Interviewer: How does a nanobody grip a site where charged lysines sit among greasy side chains and exposed backbone? The target is a GNAT family acetyltransferase from Desulfobacula sp.

Its sequence is: MVNLKTKIVKFNNSKHRNQVVDLWQTIFDYKAAHNSPEITIDNKIKNKDGLFFVVEIKQRVIGTVMAGYDGHRGWIYSLAVDPKFQRQGIGSNLLSFIQGKLIDIGCLKVNLQILEENKAVHRFYLTNGFSVEKRVSMGKKLLLKHQ

The starting nanobody is: QVQLQESGGGLVQAGGSLRLSCAASGGYSSLESMAWFRQAPGKAREFAAGIRLATGKTDYEDSVKGRFTISRDNAKNTMYLQMNSLKPEDTAVYYCAAAEEFFLNLRDVEDEYQYWGKGTQVTVSS

Modelled complex:
């Protein structure tokens, strides 16, 4: 059941920053300084792509989503819902909303990554129309000095 | 700065159809939630239909489900309400409302809509 005053708004650093930091520390595991909530927020703001949104209920942040579009694919990340507000369709609304924003800028396909062992998150995305693709995912850390 | 202008109201026989339009100027691209509210004579204004512009997902008041269809044309900065199988109890002033925020609940949040049109009269004769 969705609260009457629940809404999705653009992230505002002066208004939402501390609440987003607290939410992400509750939900995500941060182990390295370059992955801290603060650094993640600052880097996203520097991108200036406008693809960072929060869910508010009476000025309280209870959810987040980030997306990116590189001209080839959209990407979704930092999708979070306060555990006290889960099972109310907030995650699915965030997902539908951010897909709509990606469509508006010409994105035709969106991808994401899930830890292989996280079955609950896997089921969530399947329920929301995503499918597993037969791809090998490869990553490489780049040197901080180069950044 | 956003201004909403309704059109398409009028007099129609019961069982007939009307299509209402709500044209937005001065910032349609900033809008995320839109709705039609209606006010029958002597009654409080009530939600009839709403749409979330980013997703196209809609909601309807129970008494109009299956008869009314809300839609939008973003290229024309316009929202529509197709009203079929009209009844005398649909007689009301119909208001276009909009907000820059994406509401998870479109209906019971009348006080959250930021922009309102002046309304268009729909009269359904028996």
């Amino acid at each position: 059941m969705v609260n009457l005053k629940t809404k999705i708004v653009k992230f505002n650093n002066s208004k939402h920053r501390n609440q987003v930091v607290d939410l992400w520390q509750t939900i995500f595991d941060y182990k390295a300084a370059h992955n801290s909530p603060e650094i993640t927020i600052d880097n996203k703001i520097k991108n200036k792509d406008g693809l960072f949104f929060v869910v508010e209920i009476k000025q309280r942040v209870i959810g987040t989503v980030m997306a990116g579009y590189d001209g080839h694919r959209g990407w979704i990340y930092s999708l979070a819902v306060d555990p006290k507000f889960q099972r109310q369709g907030i995650g699915s609304n965030l997902l539908s909303f951010i897909q709509g924003k990606l469509i508006d800028i010409g994105c035709l396909k969106v991808n994401l990554q899930i830890l292989e062992e996280n079955k609950a998150v896997h089921r969530f995305y399947l329920t929301n129309g995503f499918s597993v693709e037969k791809r090998v995912s490869m990553g490489k850390k780049l040197l901080l000095k180069h950044q | 700065q956003v201004q909403l202008q309704e059109s398409g109201g009028g007099l129609v026989q019961a069982g007939g159809s009307l299509r209402l339009s709500c044209a937005a100027s001065g910032g349609y691209s900033s809008l995320e939630s839109m709705a039609w509210f209606r006010q029958a004579p002597g009654k409080a204004r009530e939600f009839a239909a709403g749409i979330r512009l980013a997703t196209g997902k809609t909601d309807y008041e129970d008494s109009v489900k299956g008869r009314f269809t809300i839609s939008r044309d973003n290229a024309k900065n316009t929202m529509y309400l197709q009203m079929n199988s009209l009844k005398p109890e649909d007689t009301a002033v119909y208001y276009c409302a909009a907000a820059e925020e994406f509401f998870l609940n479109l209906r019971d949040v009348e006080d959250e809509y930021q922009y309102w049109g002046k309304g268009t009269q729909v009269t359904v004769s028996s």

Designer: It has to bury the greasy parts without leaving polar groups unpaired. All structures and outcomes here are predictions rather than measurements. Numbering runs sequentially along each chain, not by an antibody scheme.

Interviewer: Is threonine 55 to valine, in the binder's CDR2 loop, harmful or helpful?

Designer: Harmful, the prediction suggests. Either residue rests against the target's helical Ser96, but the binder's Ala54, Phe103 and Asn105 lose their packing. Valine replaces a hydroxyl with a methyl, so polarity may matter here.

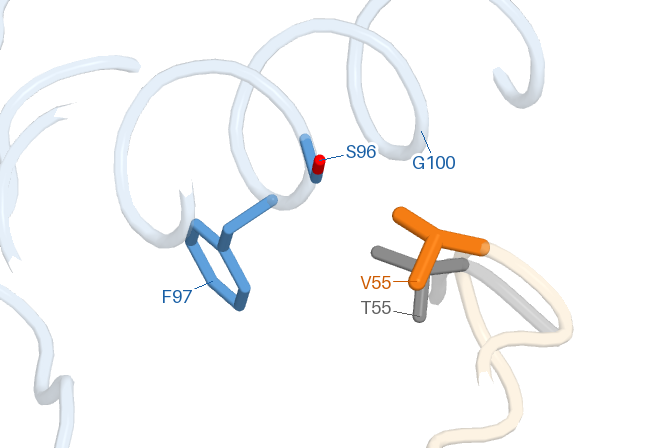
Threonine 55 to valine, with the old side chain gray, the new one orange, and target Ser96, Phe97 and Gly100 blue. Here and below, any dashes link polar atoms that lie close in one sampled model; the description keeps to bonds found in a majority of the models.

Interviewer: Is phenylalanine 103 to leucine, in CDR3, bad news for binding?

Designer: No, the predicted news is neutral. Leucine lies against target Lys7 as phenylalanine does, so the ring seems dispensable. Binder Asn105 gains a hydrogen bond to the backbone of target Asn3, but without an overall improvement, phenylalanine stays.

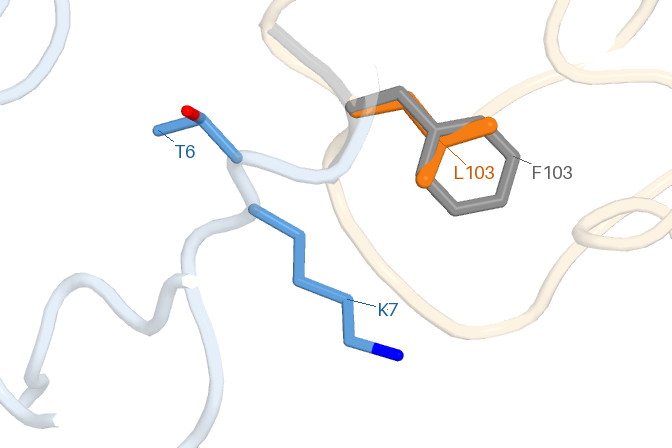
Phenylalanine 103 to leucine, beside target Thr6 and Lys7.

Interviewer: Does aspartate 111 to leucine, also in CDR3, leave affinity intact?

Designer: No, predicted affinity drops. Aspartate forms a salt bridge with target Lys5, whereas uncharged leucine finds no steady partner. The binder also loses Phe103's packing and Glu112's salt bridge, both at target Lys7.

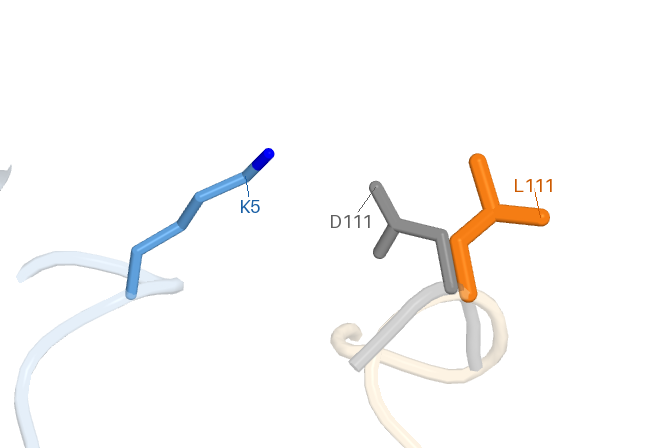
Aspartate 111 to leucine, with target Lys5.

Interviewer: Does aspartate 111 to tryptophan hurt or help?

Designer: It hurts predicted binding badly, and no reliable bound arrangement emerges. Both replacements remove the negative charge, which probably matters, and tryptophan's bulk may add to the cost.

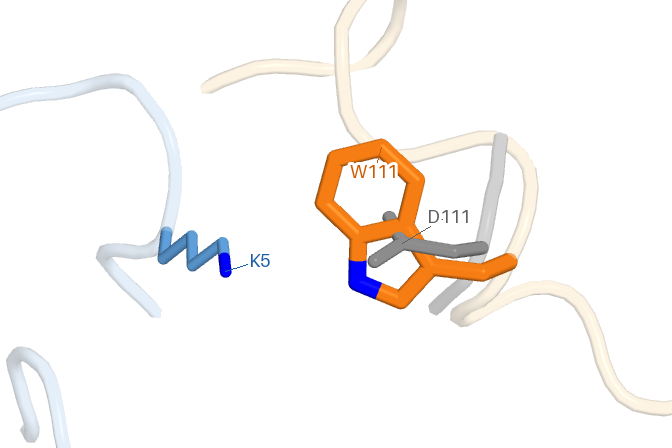
Aspartate 111 to tryptophan, with target Lys5.

Interviewer: Is aspartate 108 to glutamine bad news?

Designer: Yes, modelled binding suffers. This CDR3 aspartate sits against Leu4 in a target loop. Glutamine is longer and neutral, but the variant's placement is too uncertain to show which difference matters.

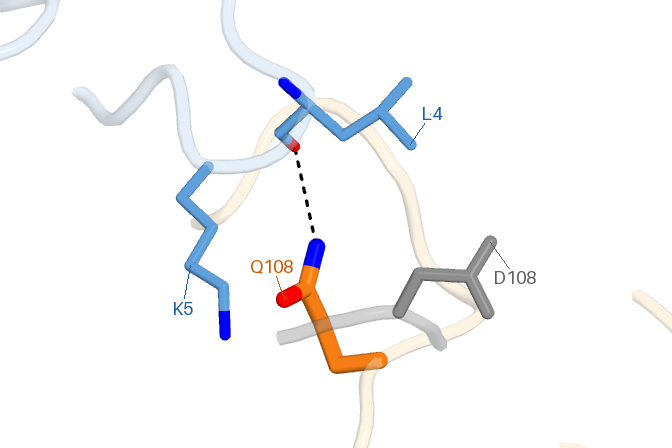
Aspartate 108 to glutamine, with target Leu4 and Lys5.

Interviewer: Is affinity preserved with glutamate 112 to aspartate, further along CDR3?

Designer: No, computed affinity falls. Glutamate lies along target Lys5 and pairs with the charges of both Lys5 and Lys7. Aspartate keeps only the Lys5 salt bridge, and binder Val109 loses contact with target Leu4. The charge is unchanged, so reach appears important.

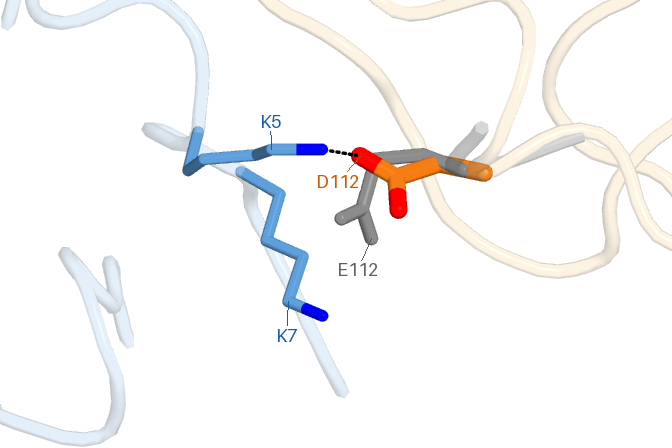
Glutamate 112 to aspartate, with target Lys5 and Lys7.

Interviewer: Is phenylalanine 102 to leucine harmful or helpful?

Designer: Very harmful, by the prediction. This CDR3 phenylalanine nestles against target Ile8 and Phe97, while its backbone hydrogen-bonds to that of Ile8, in a strand. The leucine variant cannot be placed with confidence. A branched side chain may fit poorly where a flat ring lies.

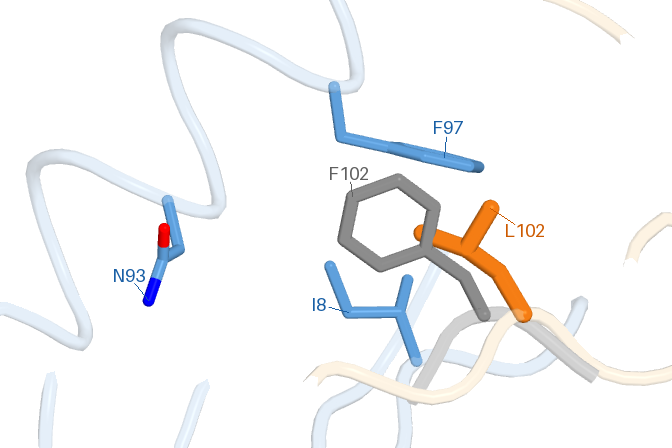
Phenylalanine 102 to leucine, with target Ile8, Asn93 and Phe97.

Interviewer: Frankly, is arginine 52 to glutamine, in CDR2, bad news?

Designer: No, good news: predicted binding rises. Arginine has no steady target contact and glutamine only grazes target Asn93, so contacts explain little. Shedding a positive charge may help near a lysine-rich surface. This becomes the best design so far, and Gln52 carries forward.

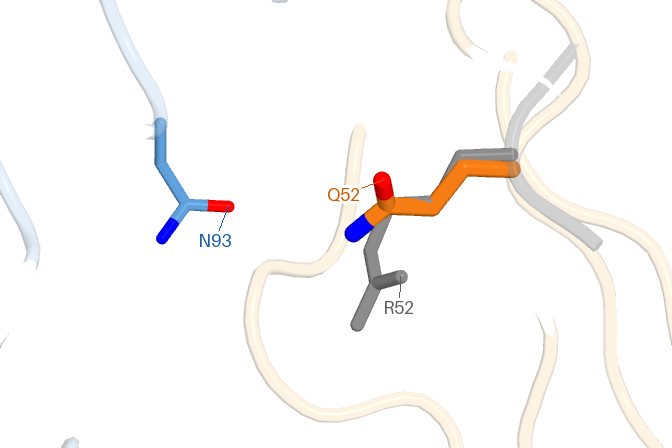
Arginine 52 to glutamine, with target Asn93.

Interviewer: On that design, does asparagine 105 to glycine leave affinity intact?

Designer: No, expected affinity plunges. Asparagine, in CDR3, leans on target Leu4, and the variant has no dependable bound structure. Glycine removes the side chain and may make the loop too flexible.

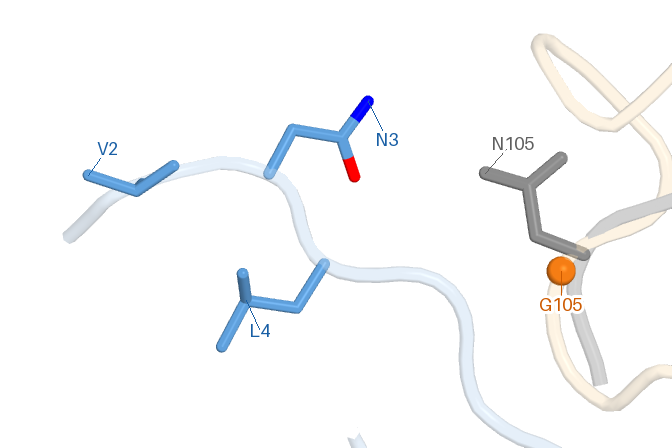
Asparagine 105 to glycine, with target Val2, Asn3 and Leu4.

Interviewer: Next door, does leucine 104 to valine help or harm?

Designer: It harms predicted binding. Leucine touches target Val2, Thr6, Lys7 and Ile8, plus the helical Ile90 and Asn93. Valine retains the backbone hydrogen bond to Thr6 but packs against only Thr6, Ile8 and Asn93, probably because it is too short. Binder Glu101 also loses contact with target Val9.

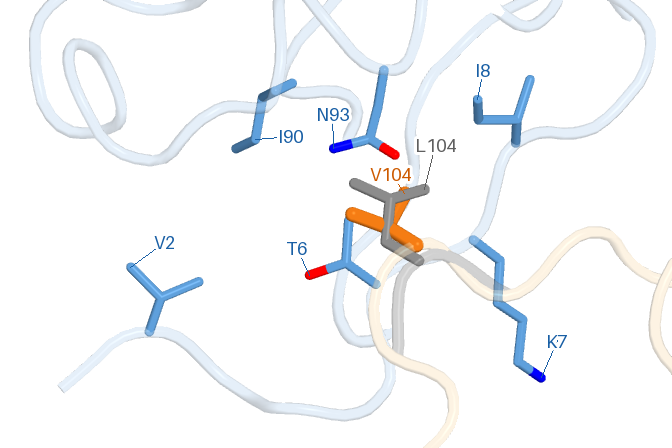
Leucine 104 to valine, among target Val2, Thr6, Lys7, Ile8, Ile90 and Asn93.

Interviewer: Does arginine 107 to glutamate, in CDR3, spell trouble?

Designer: Yes, computed binding suffers. Arginine only brushes target Leu4 and glutamate makes no lasting contact, so the cause is unclear. Adding negative charge is evidently no general recipe for this target.

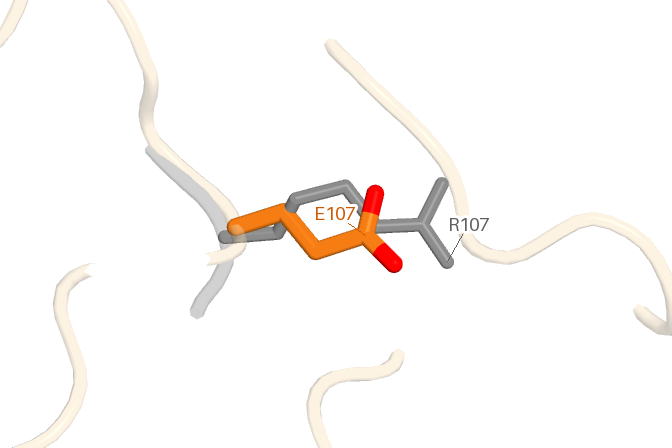
Arginine 107 to glutamate, with no target residue near enough to draw.

Interviewer: Does phenylalanine 102 to histidine leave affinity unchanged?

Designer: No, predicted affinity actually increases. Histidine keeps the backbone hydrogen bond with target Ile8 and the packing against Ile8 and Phe97, while binder Glu32 gains contact with that same Phe97. Given leucine's result, a flat ring seems to matter, and a smaller one may let neighbors settle closer. His102 joins Gln52 in the best design so far.

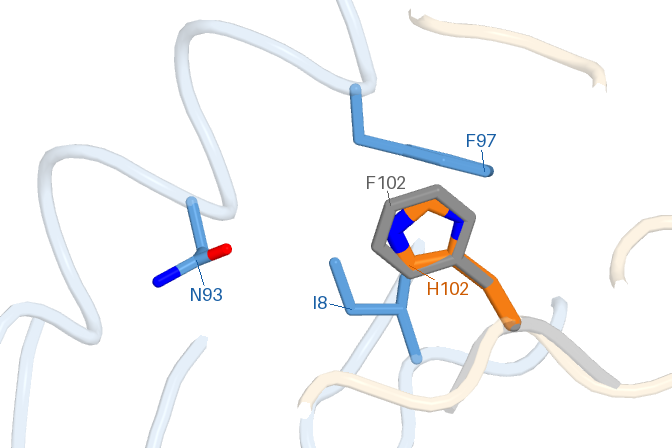
Phenylalanine 102 to histidine, with target Ile8, Asn93 and Phe97.

Interviewer: From there, is phenylalanine 103 to glycine harmful or helpful?

Designer: Severely harmful, according to the prediction. Phenylalanine now only skims target Thr6 and Lys7, yet without it no convincing complex emerges. Since leucine is tolerated in the starting design, a substantial side chain may serve mainly to hold CDR3 in shape.

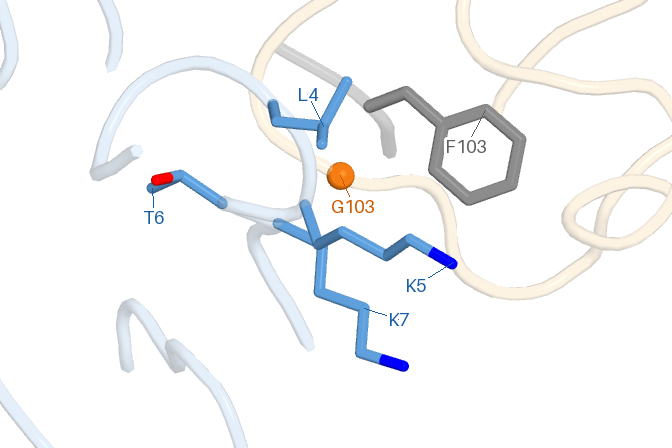
Phenylalanine 103 to glycine, overlaid on the earlier design's pose, with target Leu4, Lys5, Thr6 and Lys7.

Interviewer: Is asparagine 105 to lysine bad news for binding?

Designer: Yes, it is expected to weaken. Both residues contact target Leu4, and binder Phe103 even gains packing against target Lys7, so contacts do not explain the loss. With glycine also disfavored, asparagine's compact, polar side chain may particularly suit this loop.

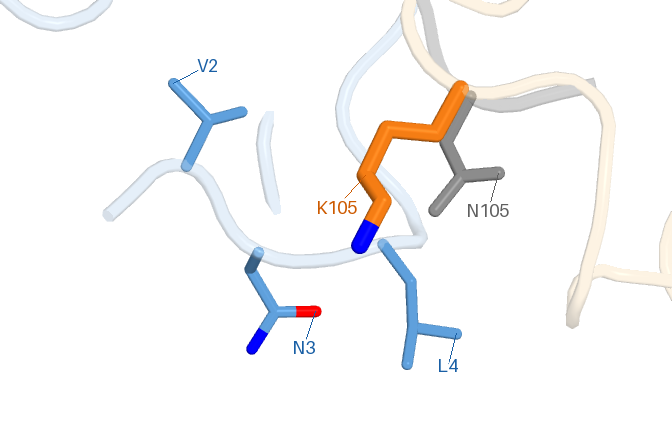
Asparagine 105 to lysine, with target Val2, Asn3 and Leu4.

Interviewer: Does affinity hold up with threonine 55 to isoleucine?

Designer: No, modelled affinity drops, although isoleucine still meets target Ser96 and binder Phe103 gains packing against target Lys7. Like valine, isoleucine lacks threonine's hydroxyl, again suggesting a preference for polarity.

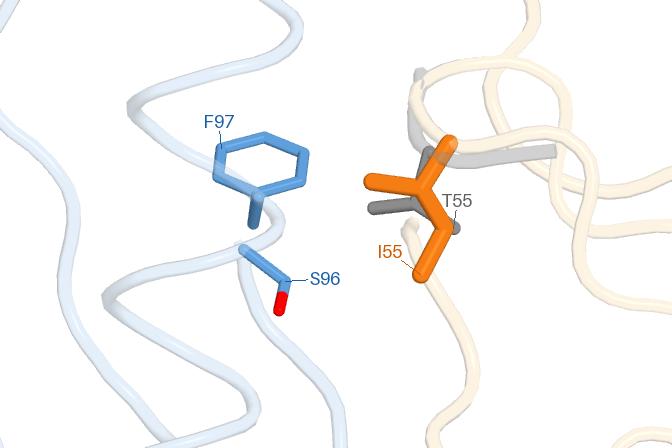
Threonine 55 to isoleucine, with target Ser96 and Phe97.

Interviewer: Which design comes out best overall?

Designer: The one combining arginine 52 to glutamine with phenylalanine 102 to histidine. It is predicted to bind far better than the start, with moderate confidence in its interface.

Its sequence is: QVQLQESGGGLVQAGGSLRLSCAASGGYSSLESMAWFRQAPGKAREFAAGIQLATGKTDYEDSVKGRFTISRDNAKNTMYLQMNSLKPEDTAVYYCAAAEEHFLNLRDVEDEYQYWGKGTQVTVSS

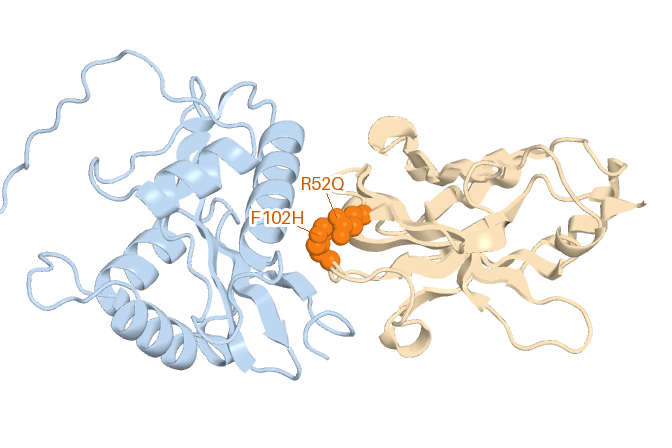
The whole final complex, with the target pale blue, the binder pale orange, and binder Gln52 and His102 as orange spheres.

Interviewer: So what does this target want from a binder?

Designer: The predictions favor a CDR3 that pairs its backbone with target Thr6 and Ile8. On the binder, that goes with a flat ring at 102, preferably histidine, and leucine's hydrophobic reach at 104. They also favor acidic residues facing the target's lysines: Asp111 for Lys5, and the longer Glu112 for both Lys5 and Lys7. Binder Glu101 and Glu32 pair with target Lys7 and Lys101 respectively, though no variant tests them.

Around that core, the binder fares best with Asn105 and Asp108 against target Leu4, a small polar threonine at 55, and glutamine rather than arginine at 52. The predictions argue against glycine at 103 or 105, lysine at 105, glutamate at 107, greasy replacements at 55 or 111, and shorter side chains at 104 or 112.